A protein surface that mixes exposed aliphatic side chains with charged and polar groups poses a double problem: a binder must cover the hydrocarbon without stripping water from polar atoms that it cannot then satisfy. The site studied here, a largely helical face of a toxin from Shewanella, was of this kind, and the binder was a 123-residue nanobody. No binding was measured; all structures and outcomes were computational predictions.

Target sequence: MPHYDLNTVKALAISTLNIVMSRSSRRDRTNLGYEMIDVQACILGLSEDQFHKTYDYEPHPADSYKISYLLNGQEHPDDLYIKFYIGSNQQLILQVLSFHSDR

Starting nanobody sequence: QVQLQESGGGLVQAGGSLRLTCALSERSLRGYFVGWFRQPPGKEREFVASLFWGADYTHYTDSVKGRFTISRDNAENTLYLQMNSLKTEDTAVYYCAAATGEGDYTAESYDYWGQGTQVTVSS

Structure prediction before any mutation:
């Protein structure tokens, strides 16, 4: 069971202004060639059957998902590991957006 | 610049069905919220349903849940609204609309609009 309600997560992701990326996840986004609209699409497309694990971090637990995302113009989807929490001020804090892309 | 054209409106008896179609001219709808609004006679335009083009994300106003289904065809750049179990209060001009980056349920959040198609449900 995810710690964060997925409908609540998606409600925040309707606006990219509510999605905040860590330094490492921004680097990973750049390396993947993703724009913020791709990050938004990854979050809005989440389903509970992609849920992987909750991490009991202090002060905020984090939920992780394993997903597949096809970037526009690419031949093969990227297999991604995405990890996030909901922080103060109702922001979605994306800690990880990276996994081993399967080319 | 997205151009939108609705079709499929008409006259139908209560309890009947109609399918509305919206053709979108933009080849890449990546990052768009696309949806349907309606304007009943003498009333303001109201939200019906929306989806995010690049994800499995849909939303419906309460009064149409279970009766209407929004869907899309990526290859044809086409948005659909399947309307079942129609009621006289569904009578309205239906508009297709598109927005980037903000999927609000108000008309003010949508930048691009079709011309509208009339749906009339008779008792």
């Amino acid at each position: 069971m995810p710690h964060y309600d997925l409908n609540t997560v998606k409600a925040l992701a309707i606006s990219t202004l509510n999605i905040v990326m860590s330094r490492s996840s921004r680097r990973d986004r750049t390396n993947l060639g993703y724009e913020m609209i791709d990050v938004q699409a990854c979050i809005l497309g989440l389903s509970e059957d992609q849920f992987h694990k909750t991490y009991d971090y202090e002060p905020h637990p984090a939920d992780s998902y394993k997903i597949s995302y096809l970037l526009n113009g690419q031949e093969h989807p990227d297999d991604l590991y995405i990890k996030f929490y909901i922080g103060s001020n109702q922001q979605l804090i994306l800690q990880v957006l990276s996994f081993h892309s399967d080319r | 610049q997205v151009q939108l054209q609705e079709s499929g409106g008409g006259l139908v008896q209560a309890g009947g069905s109609l399918r509305l179609t919206c053709a979108l001219s933009e080849r890449s709808l990546r990052g768009y919220f696309v949806g349907w609004f309606r304007q009943p006679p003498g009333k303001e335009r109201e939200f019906v349903a929306s989806l995010f083009w690049g994800a499995d994300y849909t939303h419906y106003t309460d009064s149409v849940k279970g009766r209407f289904t929004i869907s899309r065809d990526n290859a044809e750049n086409t948005l659909y609204l399947q309307m079942n179990s129609l009621k006289t209060e569904d009578t309205a001009v239906y508009y297709c609309a598109a927005a980037t980056g903000e999927g609000d349920y108000t008309a003010e959040s949508y930048d691009y609009w079709g011309q509208g198609t009339q749906v009339t449900v008779s008792s």

Residues were numbered sequentially along each chain, without an antibody numbering scheme. In the starting model, binder residues Phe33 (CDR1), Phe52, Ala55 and Tyr57 (CDR2) gathered around target Leu44, with Phe33 and Tyr57 also reaching target Ile14. Binder Arg30 (CDR1) formed a salt bridge with target Asp38, and binder Glu102 (CDR3) hydrogen-bonded to target Ser15. Each design was made from the current lead, initially this sequence.

The first design combined G101L and G103N in CDR3 and, benchmarked against the starting nanobody, ranked lower for predicted binding. Binder Gly101 had only grazed target Ile14, Ser15, Thr16 and Gln40, and Gly103 had grazed Ile14. The variant could not be placed reliably on the target, and neither mutation could be blamed individually.

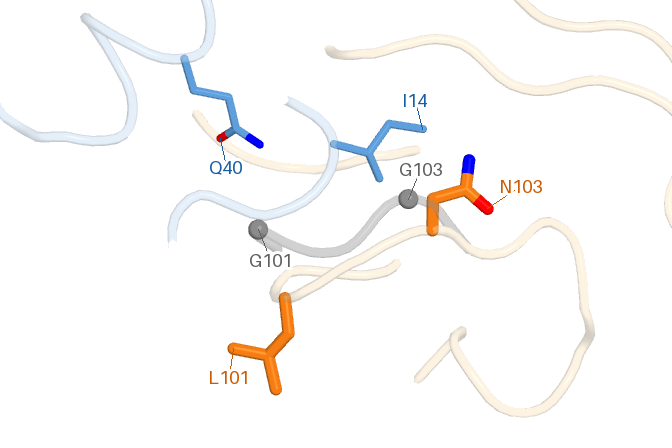
G101L and G103N beside target Ile14 and Gln40, with the old residues in gray, the new in orange and the target's in blue. Here and below, any dashes link polar atoms that lie close in one sampled model; a bond that most other predictions lack is treated as absent in the text.

The effect of F33D in CDR1 was to lower predicted affinity sharply. Binder Phe33 had rested against target Ile14 and Leu44, whereas the aspartate variant had no dependable binding geometry. A short carboxylate probably could neither cover these aliphatic side chains nor recover the cost of shedding water beside them.

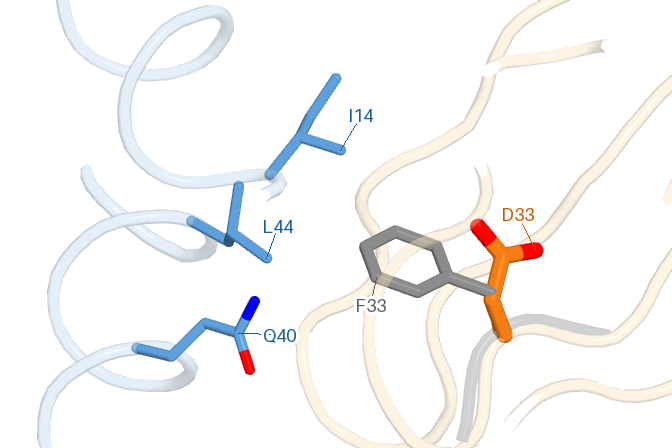
F33D, overlaid on the earlier design's pose, with target Ile14, Gln40 and Leu44.

The CDR3 mutation Y105W was classified as roughly neutral for predicted affinity. Binder Tyr105 had made only glancing contact with target Ile14, and the larger indole settled against that residue. The fuller contact brought no evident advantage, and tyrosine was retained.

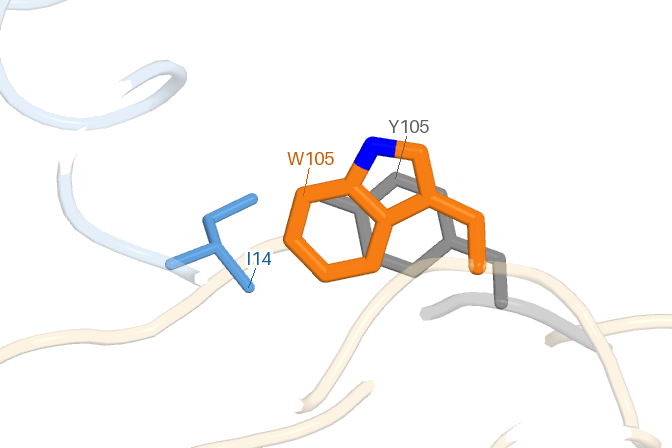
Y105W next to target Ile14.

Following G31Y in CDR1, modelled affinity increased relative to the current lead. Binder Gly31 had scarcely reached target Ile37, but tyrosine lay against Ile37, Asp38 and Asn72 and hydrogen-bonded to Asp38. Its neighbour Arg30 gave up its Asp38 salt bridge and Ile37 contact, gaining hydrogen bonds to target Tyr69 and the Leu70 backbone, while binder Phe52 lost contact with target Gln40. A ring bearing a hydroxyl plausibly suited this partly nonpolar, partly acidic patch well enough to outweigh the losses. G31Y was carried forward.

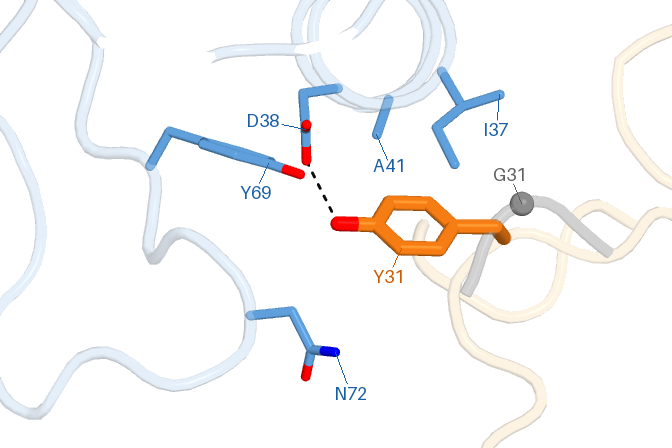
G31Y among target Ile37, Asp38, Ala41, Tyr69 and Asn72.

Compared with this new lead, the G101S design ranked far lower for predicted binding. Binder Gly101 by now shared a main-chain hydrogen bond with target Thr16, and the serine variant yielded no trustworthy complex. Serine can make the same bond, so the contacts did not explain the loss; altered loop conformation was one possibility.

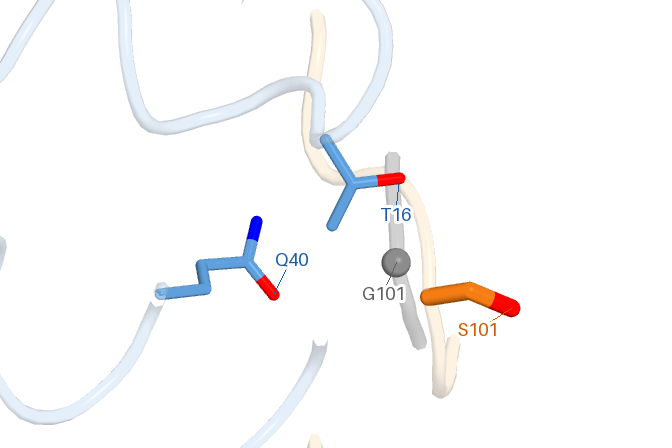
G101S with target Thr16 and Gln40.

At the same position, G101R greatly lowered computed affinity. No reliable arrangement emerged to show whether the backbone bond to target Thr16 survived. CDR3, with the sequence it then had, appeared to accommodate replacement of this glycine poorly.

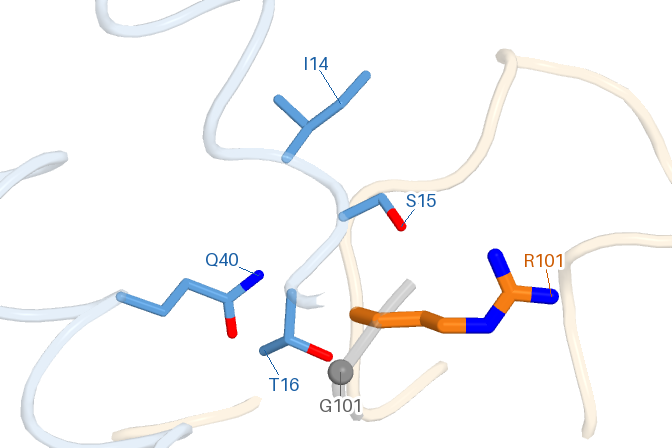
G101R, superimposed on the earlier design's pose, with target Ile14, Ser15, Thr16 and Gln40.

The CDR1 mutation Y31S was predicted to be strongly affinity-reducing. Binder Tyr31 had spanned target Ile37, Asp38 and Asn72, and with serine the nanobody's placement became uncertain. Serine kept a hydroxyl but presumably lacked the reach to offer it to Asp38 and the surface to cover Ile37.

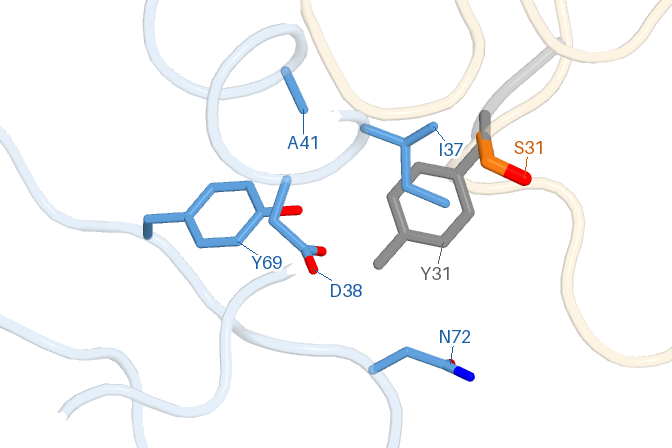
Y31S with target Ile37, Asp38, Ala41, Tyr69 and Asn72.

After A55R in CDR2 and G101P in CDR3 were introduced together, expected affinity fell far below that of the current lead. Binder Ala55 had touched target Leu44, Gly101 had bonded to the target Thr16 backbone, and the double mutant had no well-defined pose. Arginine brought bulk and charge to a nonpolar contact, while proline restricts the backbone and lacks an amide hydrogen; either or both could have been responsible.

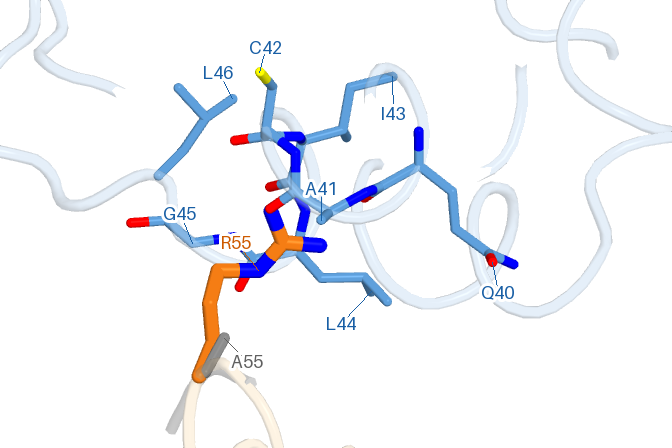
A55R, overlaid on the earlier design's pose, with the target stretch from Gln40 to Leu46.

Set against the current lead, the Y31L design ranked much lower for modelled binding. No credible interface replaced the one in which binder Tyr31 had covered target Ile37 and hydrogen-bonded to Asp38. Together with the serine result, this suggested that neither hydrophobicity nor a hydroxyl alone could stand in for tyrosine.

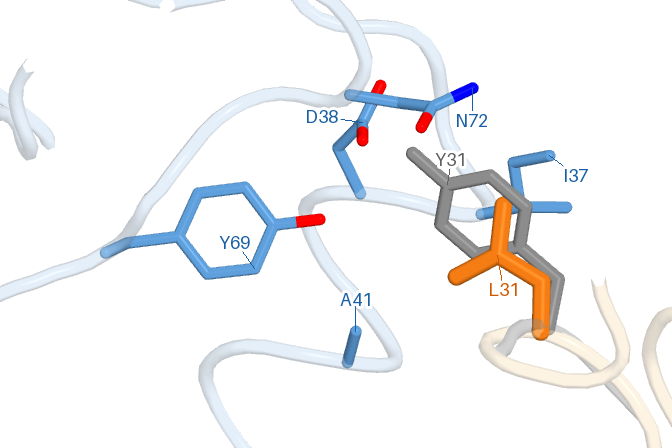
Y31L, placed on the earlier design's pose, with target Ile37, Asp38, Ala41, Tyr69 and Asn72.

In CDR2, Y57R caused a large drop in predicted affinity. The ring of binder Tyr57 had lain against target Lys10, Ile14 and Leu44, but the arginine variant could not be positioned with confidence. It probably covered the aliphatic residues less well, and it would have brought a positive charge close to Lys10.

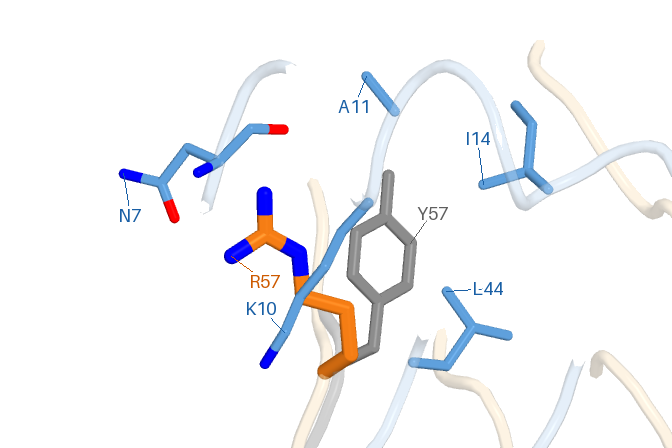
Y57R, overlaid on the earlier design's pose, with target Asn7, Lys10, Ala11, Ile14 and Leu44.

The CDR3 mutation E102N was classified as strongly affinity-enhancing in the prediction. Binder Glu102 had contacted and hydrogen-bonded to target Ser15, whereas asparagine merely brushed Ile14 and Ser15, so the contacts did not account for the gain. A neutral amide may have been cheaper to desolvate than a carboxylate, or may have favored a more suitable loop shape. E102N joined G31Y in the current lead.

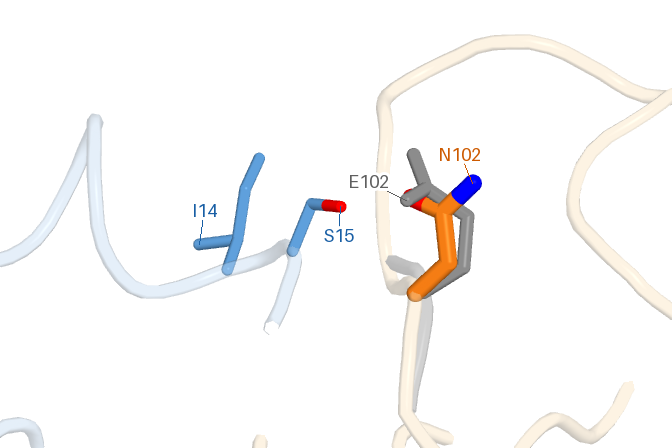
E102N beside target Ile14 and Ser15.

With that lead as reference, computed affinity decreased steeply following G103S. Binder Gly103 had formed a main-chain hydrogen bond with target Ile14, and serine preserved it. Binder Tyr31 even regained a contact with target Asn72 that had lapsed in the lead. The contacts thus left the penalty unexplained, although this CDR3 position may have needed backbone angles most accessible to glycine.

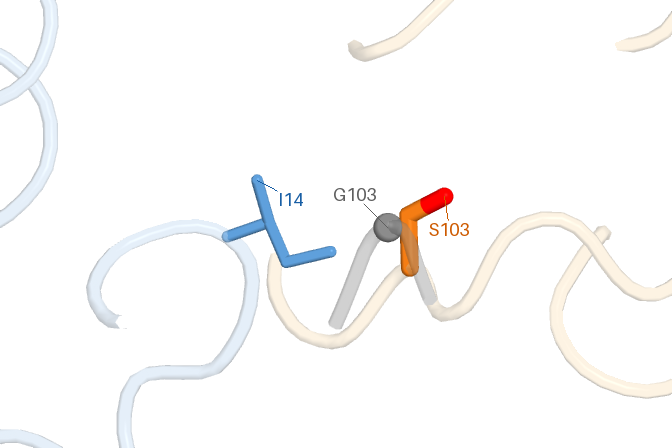
G103S next to target Ile14.

The design pairing Y31R in CDR1 with Y57E in CDR2 ranked far below the current lead for predicted binding. Binder Tyr31 had engaged target Ile37 and Asp38, and Tyr57 had engaged target Lys10, Ile14 and Leu44. Although the new charges were nominally complementary to Asp38 and Lys10, no convincing complex resulted. Charge matching apparently could not replace the aromatic packing, though the two mutations' contributions were not separated.

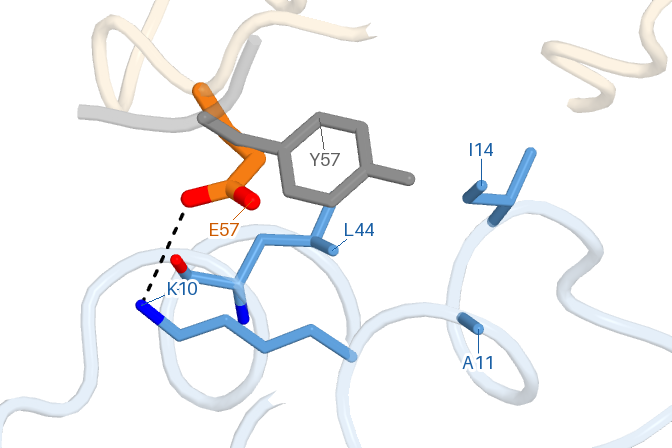
Y57E with target Lys10, Ala11, Ile14 and Leu44.

The CDR2 mutation D56H left modelled affinity essentially unchanged. Binder Asp56 had been at the fringe of target Lys10 and Leu44; histidine made no persistent contact, and neighbouring Ala55 lost its packing against Leu44. Position 56 seemed peripheral to the interface, and the mutation was not kept.

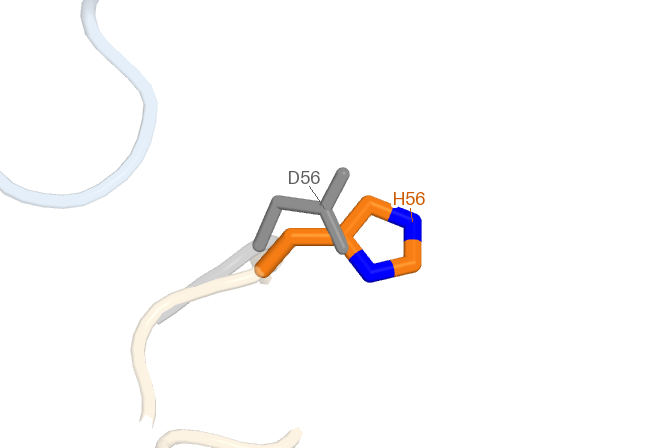
D56H, with no target residue near enough to be drawn.

Also in CDR2, A55V was classed as approximately neutral for expected affinity. Where binder Ala55 had met only target Leu44, valine reached Ala41 and Gly45 as well. The helix seemed to have room for a slightly larger nonpolar group without rewarding it, and the current lead stayed as it was.

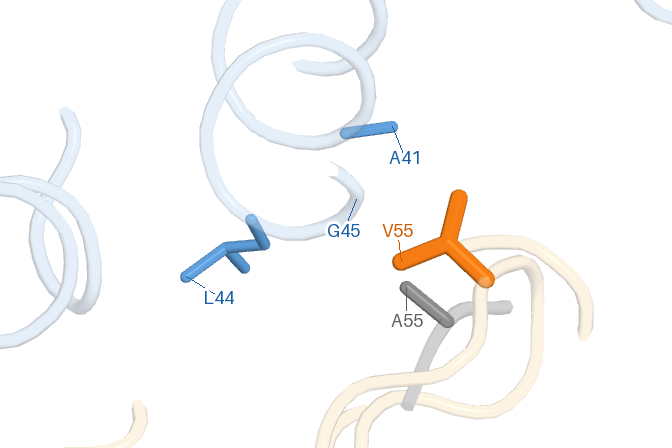
A55V against target Ala41, Leu44 and Gly45.

When A55V was combined with G101R, predicted affinity rose above that of the current lead. Binder Val55 again contacted target Ala41, Leu44 and Gly45. Binder Arg101 retained the backbone hydrogen bonds that glycine had made to target Thr16 and Gln40, and added packing against Thr16 and Ile37. Because valine alone had been neutral, the gain probably came from arginine, by itself or in concert with valine. G101R had been strongly unfavorable before Asn102 and Val55 were present, so its effect evidently depended on context, perhaps through the influence of adjacent Asn102 on the loop. Both mutations were kept.

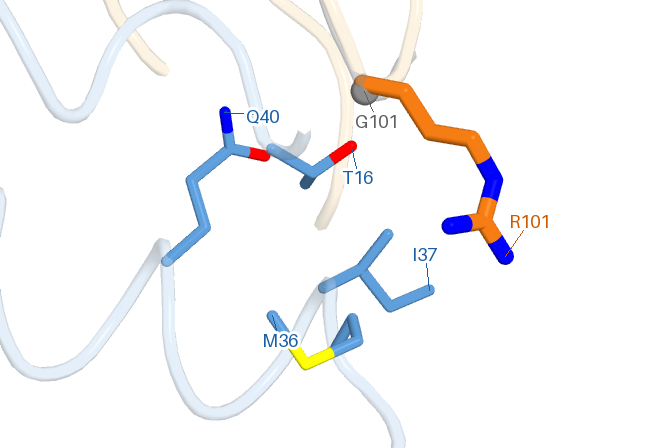
G101R with target Thr16, Met36, Ile37 and Gln40.

This design, carrying G31Y, A55V, G101R and E102N, was the best overall. It ranked far above the starting nanobody for predicted binding, and its interface was modelled with confidence.

Final nanobody sequence: QVQLQESGGGLVQAGGSLRLTCALSERSLRYYFVGWFRQPPGKEREFVASLFWGVDYTHYTDSVKGRFTISRDNAENTLYLQMNSLKTEDTAVYYCAAATRNGDYTAESYDYWGQGTQVTVSS

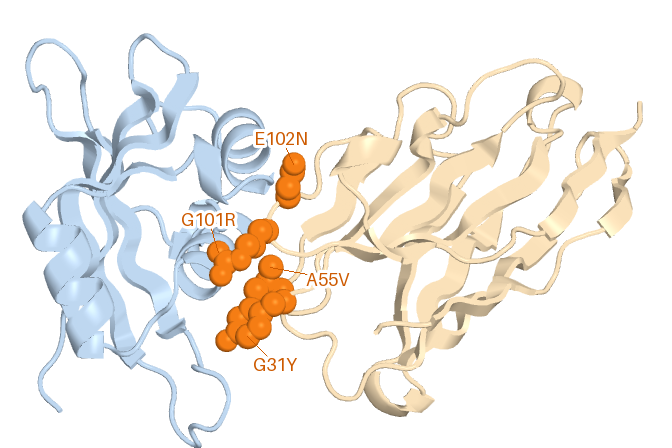
The whole final complex, with the target in pale blue, the binder in pale orange and the side chains that differ from the start as orange spheres.

Taken together, the predictions favored aromatic cover for the target's exposed hydrocarbon: binder Phe33 and Tyr57 over target Ile14 and Leu44, Phe52 over Ala41 and Leu44, and Tyr31 over Ile37 with a hydrogen bond to Asp38. Binder position 55 suited a small nonpolar residue, while positions 56 and 105 each tolerated the one replacement tried. In CDR3, the models favored main-chain hydrogen bonds to target Ile14 and Thr16, with glycine at 103 and asparagine in preference to glutamate at 102. Arginine at 101 was favored only alongside Asn102 and Val55; every design that replaced this glycine in a Glu102 background fared worse. The predictions argued against exchanging the rings at 31, 33 or 57 for charged residues, reducing Tyr31 to serine or leucine, and assuming that a CDR3 mutation would behave alike in different backgrounds.